# Variants of a minibinder against a DUF2634 domain-containing protein

Target, DUF2634 domain-containing protein: MQDNWTLKIDPESRDLILDDAGALETISGDETTAQAVRLTLEVYRGEFPFDPTHGTEYERIMGKKRSELEDDEIPEVIRDAVFQEPQVAEVSAVDYELVGRGLEVSVTGRLQSGNTITTEVSTA

Starting binder: DIKKLIKSYKSPSDFFAAFTPAMDARMALGEFNESSREFAIEAVRILKEELEEALKNPEKLSDKEIKKYEKLLKFLNNDKLVEELLLSPR

Backbone model:
Amino acid sequence: MQDNWTLKIDPESRDLILDDAGALETISGDETTAQAVRLTLEVYRGEFPFDPTHGTEYERIMGKKRSELEDDEIPEVIRDAVFQEPQVAEVSAVDYELVGRGLEVSVTGRLQSGNTITTEVSTA
Amino acid sequence: DIKKLIKSYKSPSDFFAAFTPAMDARMALGEFNESSREFAIEAVRILKEELEEALKNPEKLSDKEIKKYEKLLKFLNNDKLVEELLLSPR
């Protein structure tokens, strides 16, 4: 197997998954890219000391009133995080909604493979 | 301190889920170096210790958590898989 692979992280539980045989479930190919984008959007930039630039710059967004943010500030923060995954060739859409103390994001991108992914993340 | 970082997560599994994409990003960008590798080796060692400690008190864990921790620990004890997934550039 020469393709990228990793352990699957369930988007709803945010935990590892056991398959029917009782082994840790894996994913491969473009699914690893979609998962990497999702998980990067779930990490606060600075959280990991060996790579303090990894993750999403939520400090530019969280704690501010909606009126304090420029229209493109949230999309810009999200695009910058998504492009940390080099298999993403283009970000074609960023949709978001501030919900209480959290942020709901849907990002659509085109991969180097030519395929399109849509990734959804909730930060609360 | 790596142990403090790992303990700041809800569980060892939760830390692992956040840790893997950070490693993937460094590998994919070609910025994975000896310092990154040394950090990852130490993080894996401490994560194994935390999983072993949690499993010493299985009555504090759900059956599902026990099964996941046992499988994750088995994965982390497989040097070839750990090297492939967490410690080597791709």

All structures and changes in binding described here were predicted by computation, not measured.

## F to L at position 19

Changing F to L at position 19 neither raised nor lowered predicted affinity relative to the starting binder, which remained the baseline. In binder helix 2, the phenylalanine had rested against target F50, whereas leucine only grazed target F48. The ring therefore appeared dispensable.

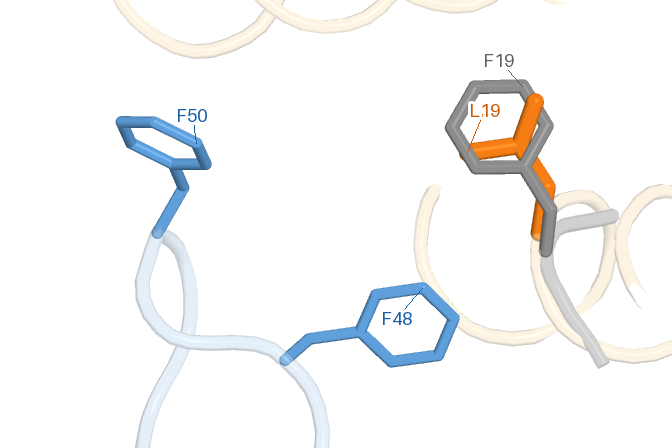
F to L at position 19 near target F48 and F50, with the old side chain gray, the new one orange and target residues blue. Here and below, any dashes link polar atoms that lie close in one sampled model; the text follows the consensus of the predictions, so the two can differ.

## F to Y at position 39 and R to P at position 90

Combining F to Y at position 39 with R to P at position 90 seemed to do nothing for predicted binding. Tyrosine preserved the contact between helix 3 and target F50. Proline at the binder's C terminus gave up a hydrogen bond to the backbone of target W5, with no evident net cost.

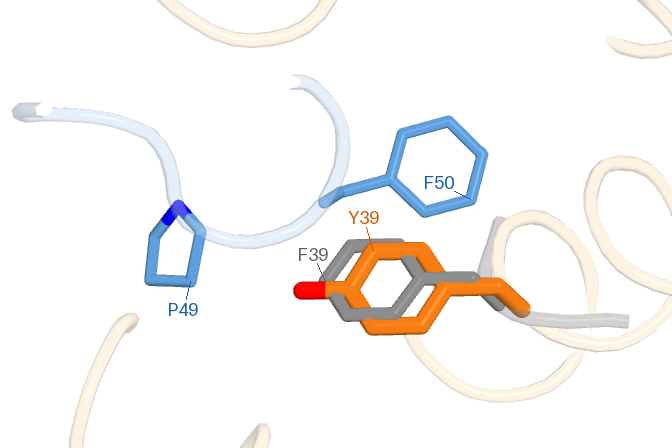
F to Y at position 39, beside target P49 and F50.

## P to H at position 21

When P to H at position 21 was modeled, the complex was greatly stabilized, and this mutant became the baseline. Proline in helix 2 had touched only target L39. Histidine also reached target A36, F48 and H54, forming a hydrogen bond with H54. Its ring probably filled the site better while supplying a polar partner, and removing proline may have eased strain in the helix.

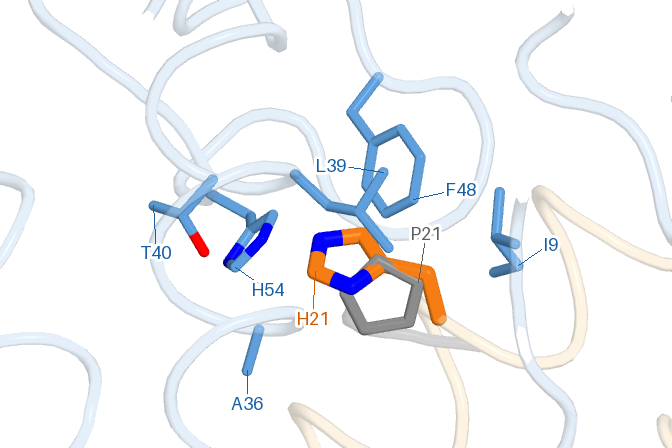
P to H at position 21, among target A36, L39, F48 and H54.

## A to I at position 18

Relative to the new baseline, A to I at position 18 lowered predicted affinity. Isoleucine in helix 2 pressed against target F48, which alanine had only brushed, but binder H21 lost its own contact with that ring. Binder F15 and F16 also parted from target F50 and L16, respectively, suggesting that the branched side chain disturbed neighboring packing.

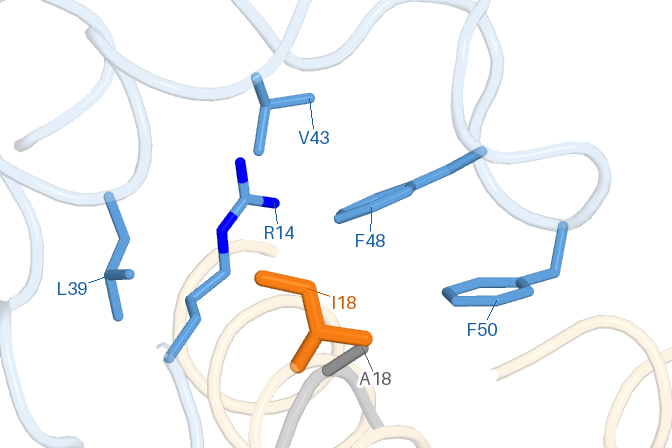
A to I at position 18, with target L39, V43, F48 and F50.

## A to I at position 22 and L to S at position 85

The pairing of A to I at position 22 and L to S at position 85 seemed to hurt predicted binding. Isoleucine in helix 2 extended beyond target F48 and F50 to D51 and H54, while binder H21 lost F48. In helix 5, serine retained target W5 but not T6 or L7. Either crowding or lost hydrophobic packing could have been responsible.

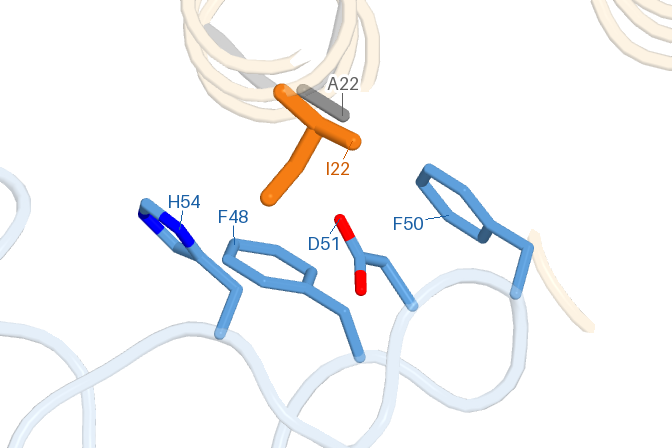
A to I at position 22, facing target F48, F50, D51 and H54.

## L to Y at position 29

With L to Y at position 29, the modeled complex was strongly destabilized. Leucine in helix 2 had lightly touched target Q84 and P86. Tyrosine lay against both and against target H54, hydrogen bonding to H54 and the Q84 backbone. These added contacts did not explain the loss.

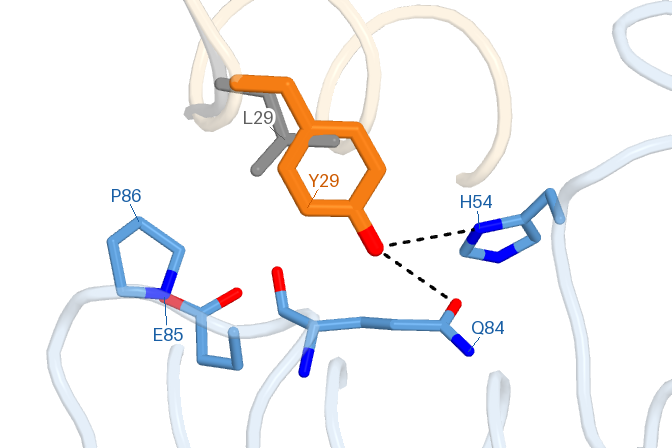
L to Y at position 29, near target H54, Q84 and P86.

## L to S at position 29 and R to L at position 90

Together, L to S at position 29 and R to L at position 90 left predicted affinity about level with the baseline. Serine kept a glancing contact with target P86, and the terminal leucine only skimmed target N4, to which arginine had hydrogen bonded. Both original side chains appeared to contribute little.

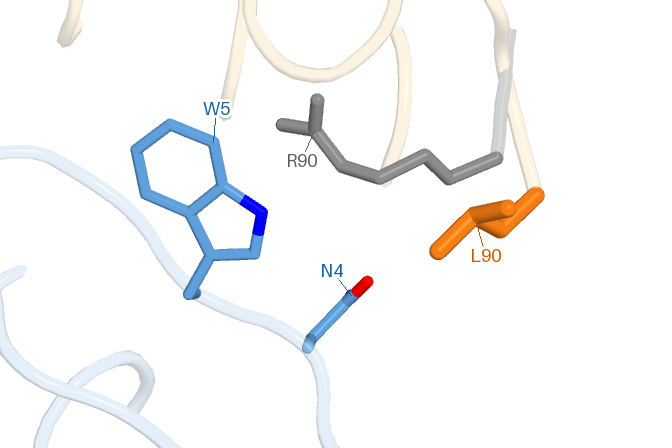
R to L at position 90, beside target N4 and W5.

## K to R at position 68 and E to S at position 84

Introducing K to R at position 68 with E to S at position 84 appeared to hurt predicted binding severely. Arginine in helix 4 kept the salt bridge to target D15 and the hydrogen bond to the target L16 backbone, but lost lysine's packing against L16. Serine in helix 5 no longer held target W5. The two effects could not be separated.

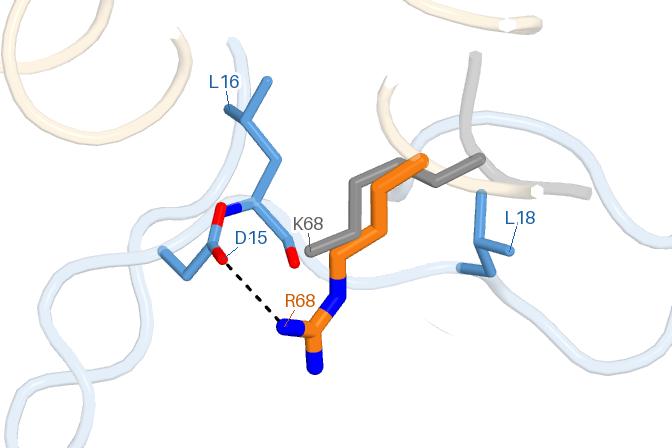
K to R at position 68, with target D15, L16 and L18.

## F to W at position 75

When F to W at position 75 was modeled, the complex was markedly destabilized. Both rings reached from helix 4 to target W5, L7 and L24, so the contacts offered no explanation. The larger indole may have fitted this hydrophobic patch poorly.

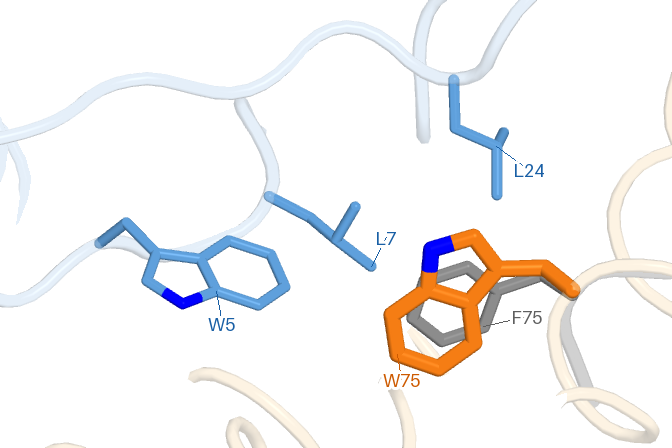
F to W at position 75, among target W5, L7 and L24.

## A to M at position 17

The mutation A to M at position 17 sharply lowered predicted affinity. Methionine kept alanine's contacts with target I9 and L16 and added D15, but binder F19 lost target F50, and binder D24 lost its hydrogen bond to target T6. A small side chain here probably let helix 2 sit close to the target.

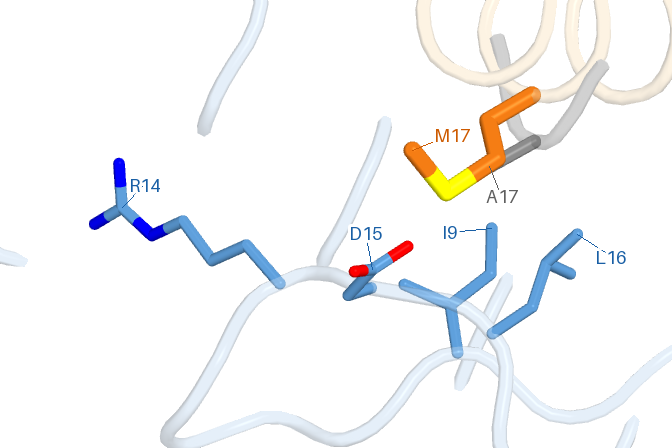
A to M at position 17, near target I9, D15 and L16.

## K to V at position 68

The change from K to V at position 68 seemed to do substantial harm to predicted binding. Valine touched target L18 but lost the salt bridge to target D15, along with the hydrogen bond and packing at target L16. New polar contacts from binder H21 and R26 did not compensate, suggesting that lysine's charge and reach mattered.

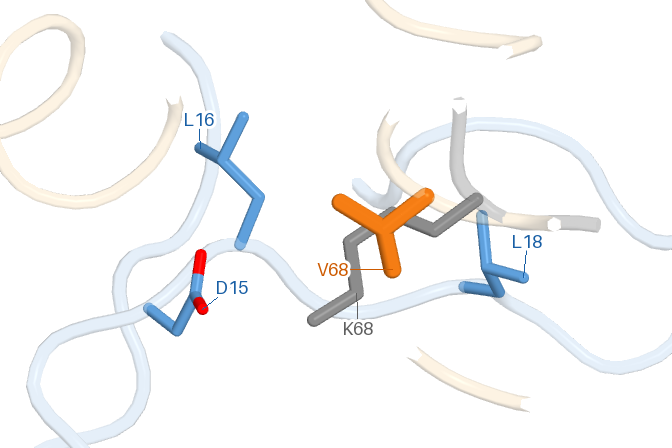
K to V at position 68, facing target D15, L16 and L18.

## F to W at position 15

Modeling F to W at position 15 gave a much less stable complex. Tryptophan in helix 2 still lay against target F50, but binder H21 lost its packing against target H54. The bulkier ring may have altered how the helix was seated.

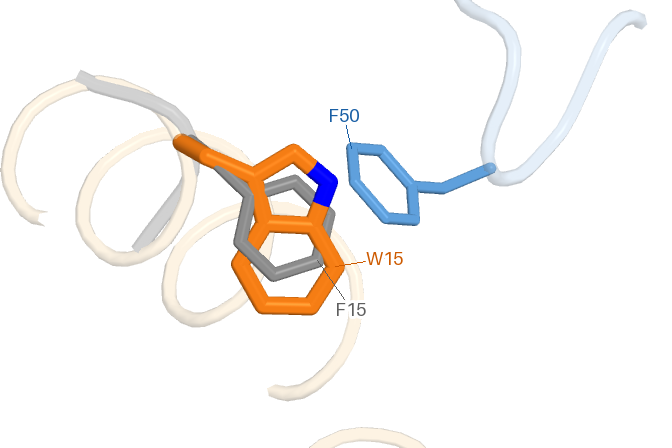
F to W at position 15, beside target F50.

## K to I at position 71

With K to I at position 71, predicted affinity stayed close to the baseline. Isoleucine in helix 4 kept target L18 and G22 and added A23 and L24, while binder L72 lost target L16. The gains and the loss may have offset each other.

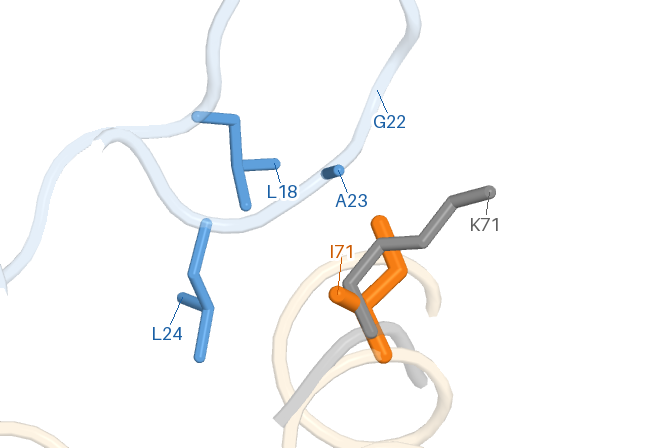
K to I at position 71, with target L18, G22, A23 and L24.

## H to M at position 21 and K to S at position 68

Combining H to M at position 21 with K to S at position 68 seemed to weaken predicted binding greatly. Methionine kept target A36 and L39 but lost F48 and H54, including the hydrogen bond. Serine replaced the salt bridge to target D15 with a hydrogen bond and lost target L16. The binder shifted on the target, plausibly because both anchors had been loosened.

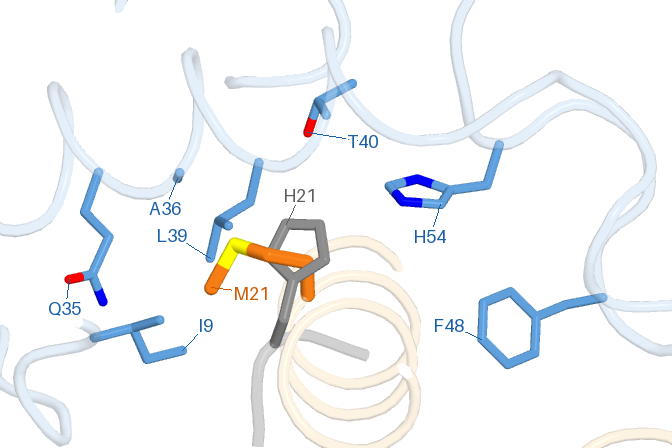
H to M at position 21, among target A36, L39, F48 and H54.

## A to D at position 18 and K to A at position 71

When A to D at position 18 and K to A at position 71 were modeled together, the complex was stabilized, and both joined H21 in the baseline. Aspartate met target F48 more fully than alanine had and, unlike the earlier isoleucine, left neighboring contacts intact. Binder A71 only brushed target L18, G22 and L24, whereas lysine had packed against the first two. The contacts did not clearly explain the gain, and neither mutation was tested alone.

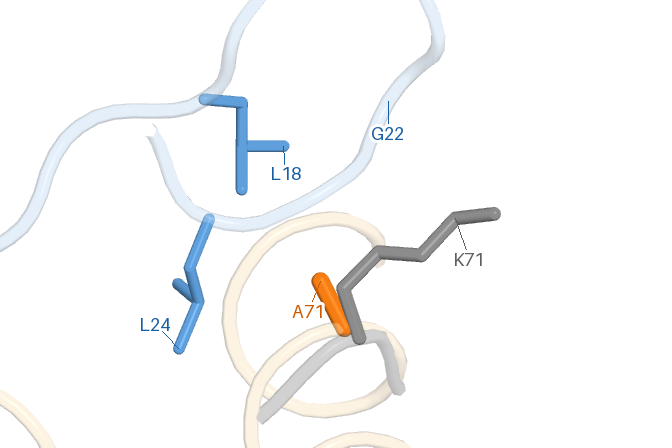
K to A at position 71, near target L18, G22 and L24.

## F to G at position 16 and A to L at position 22

Against this baseline, F to G at position 16 with A to L at position 22 lowered predicted affinity. Glycine removed a ring that had covered target L7 and L16, leaving only a faint contact with L16. Leucine met target F48 and F50 as alanine had. Lost packing and a more flexible helix 2 were plausible causes, although bulk at position 22 may have contributed.

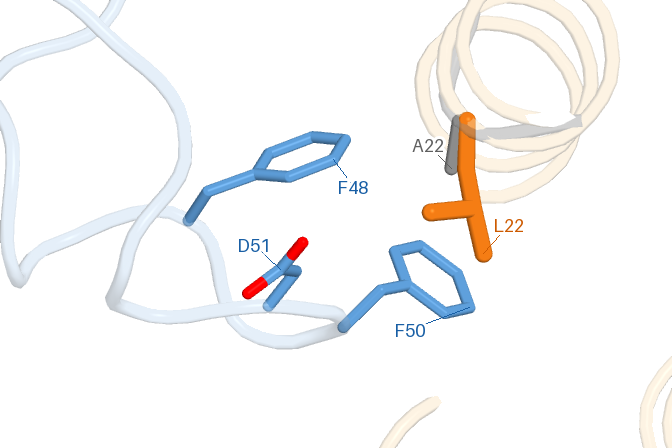
A to L at position 22, facing target F48, F50 and D51.

## D to R at position 14

The change from D to R at position 14 seemed to make no difference to predicted binding. Aspartate in helix 2 had sat near the like charge of target D15, and arginine touched that residue without forming a salt bridge. Any repulsion had probably been minor.

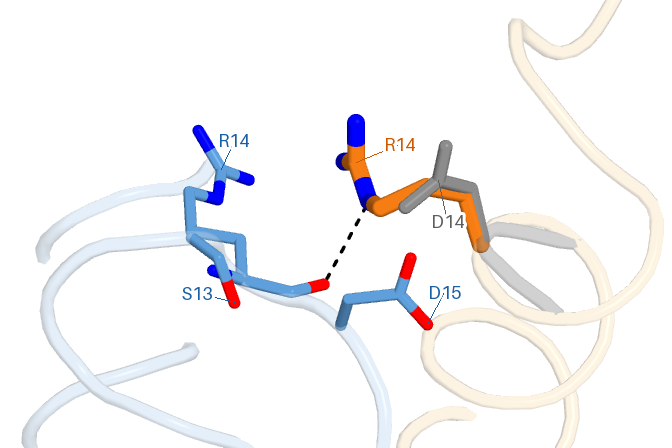
D to R at position 14, beside target S13, R14 and D15.

## F to L at position 19 in the updated baseline

When F to L at position 19 was modeled in this background, the stability of the complex was essentially unaffected, and the mutation was not kept. Leucine maintained the contact with target F50, although binder L72 lost target L16. An aliphatic side chain again appeared sufficient.

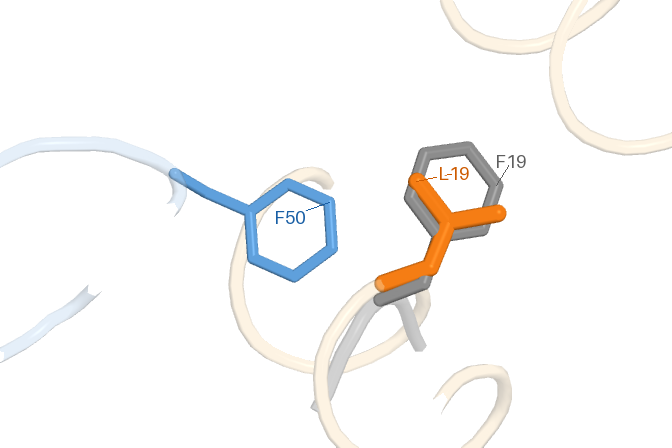
F to L at position 19, with target F50.

## Final design and the preferences of the target

The best design carried P to H at position 21, A to D at position 18 and K to A at position 71. It was predicted to bind far better than the starting binder, with a confidently modeled interface.

Final binder: DIKKLIKSYKSPSDFFADFTHAMDARMALGEFNESSREFAIEAVRILKEELEEALKNPEKLSDKEIKKYEALLKFLNNDKLVEELLLSPR

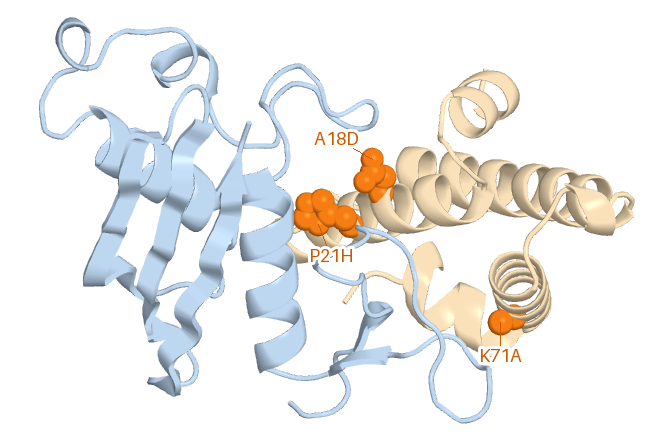
The final complex, with the target pale blue, the binder pale orange and side chains that differ from the start as orange spheres.

The predictions favored two polar anchors on the binder: H21, packed among target A36, L39 and F48 and hydrogen bonded to H54, and K68, which paired with target D15 and engaged L16. Around them, the preferred surface was hydrophobic, with binder F15 against target F50 and binder F75 against target W5, L7 and L24. Paired mutations gave less certain support for keeping binder F16, E84 and L85 along target W5 to L7.

Alanine was favored at binder position 17 and, more tentatively, at 22, while binder D18 and A71 were supported only as a pair. Binder positions 14, 19, 39 and 90 tolerated the replacements tried. The predictions argued against valine at 68 and against added bulk in the form of tryptophan at 15 or 75, methionine at 17, isoleucine at 18 or tyrosine at 29, even where the larger residue touched more of the target.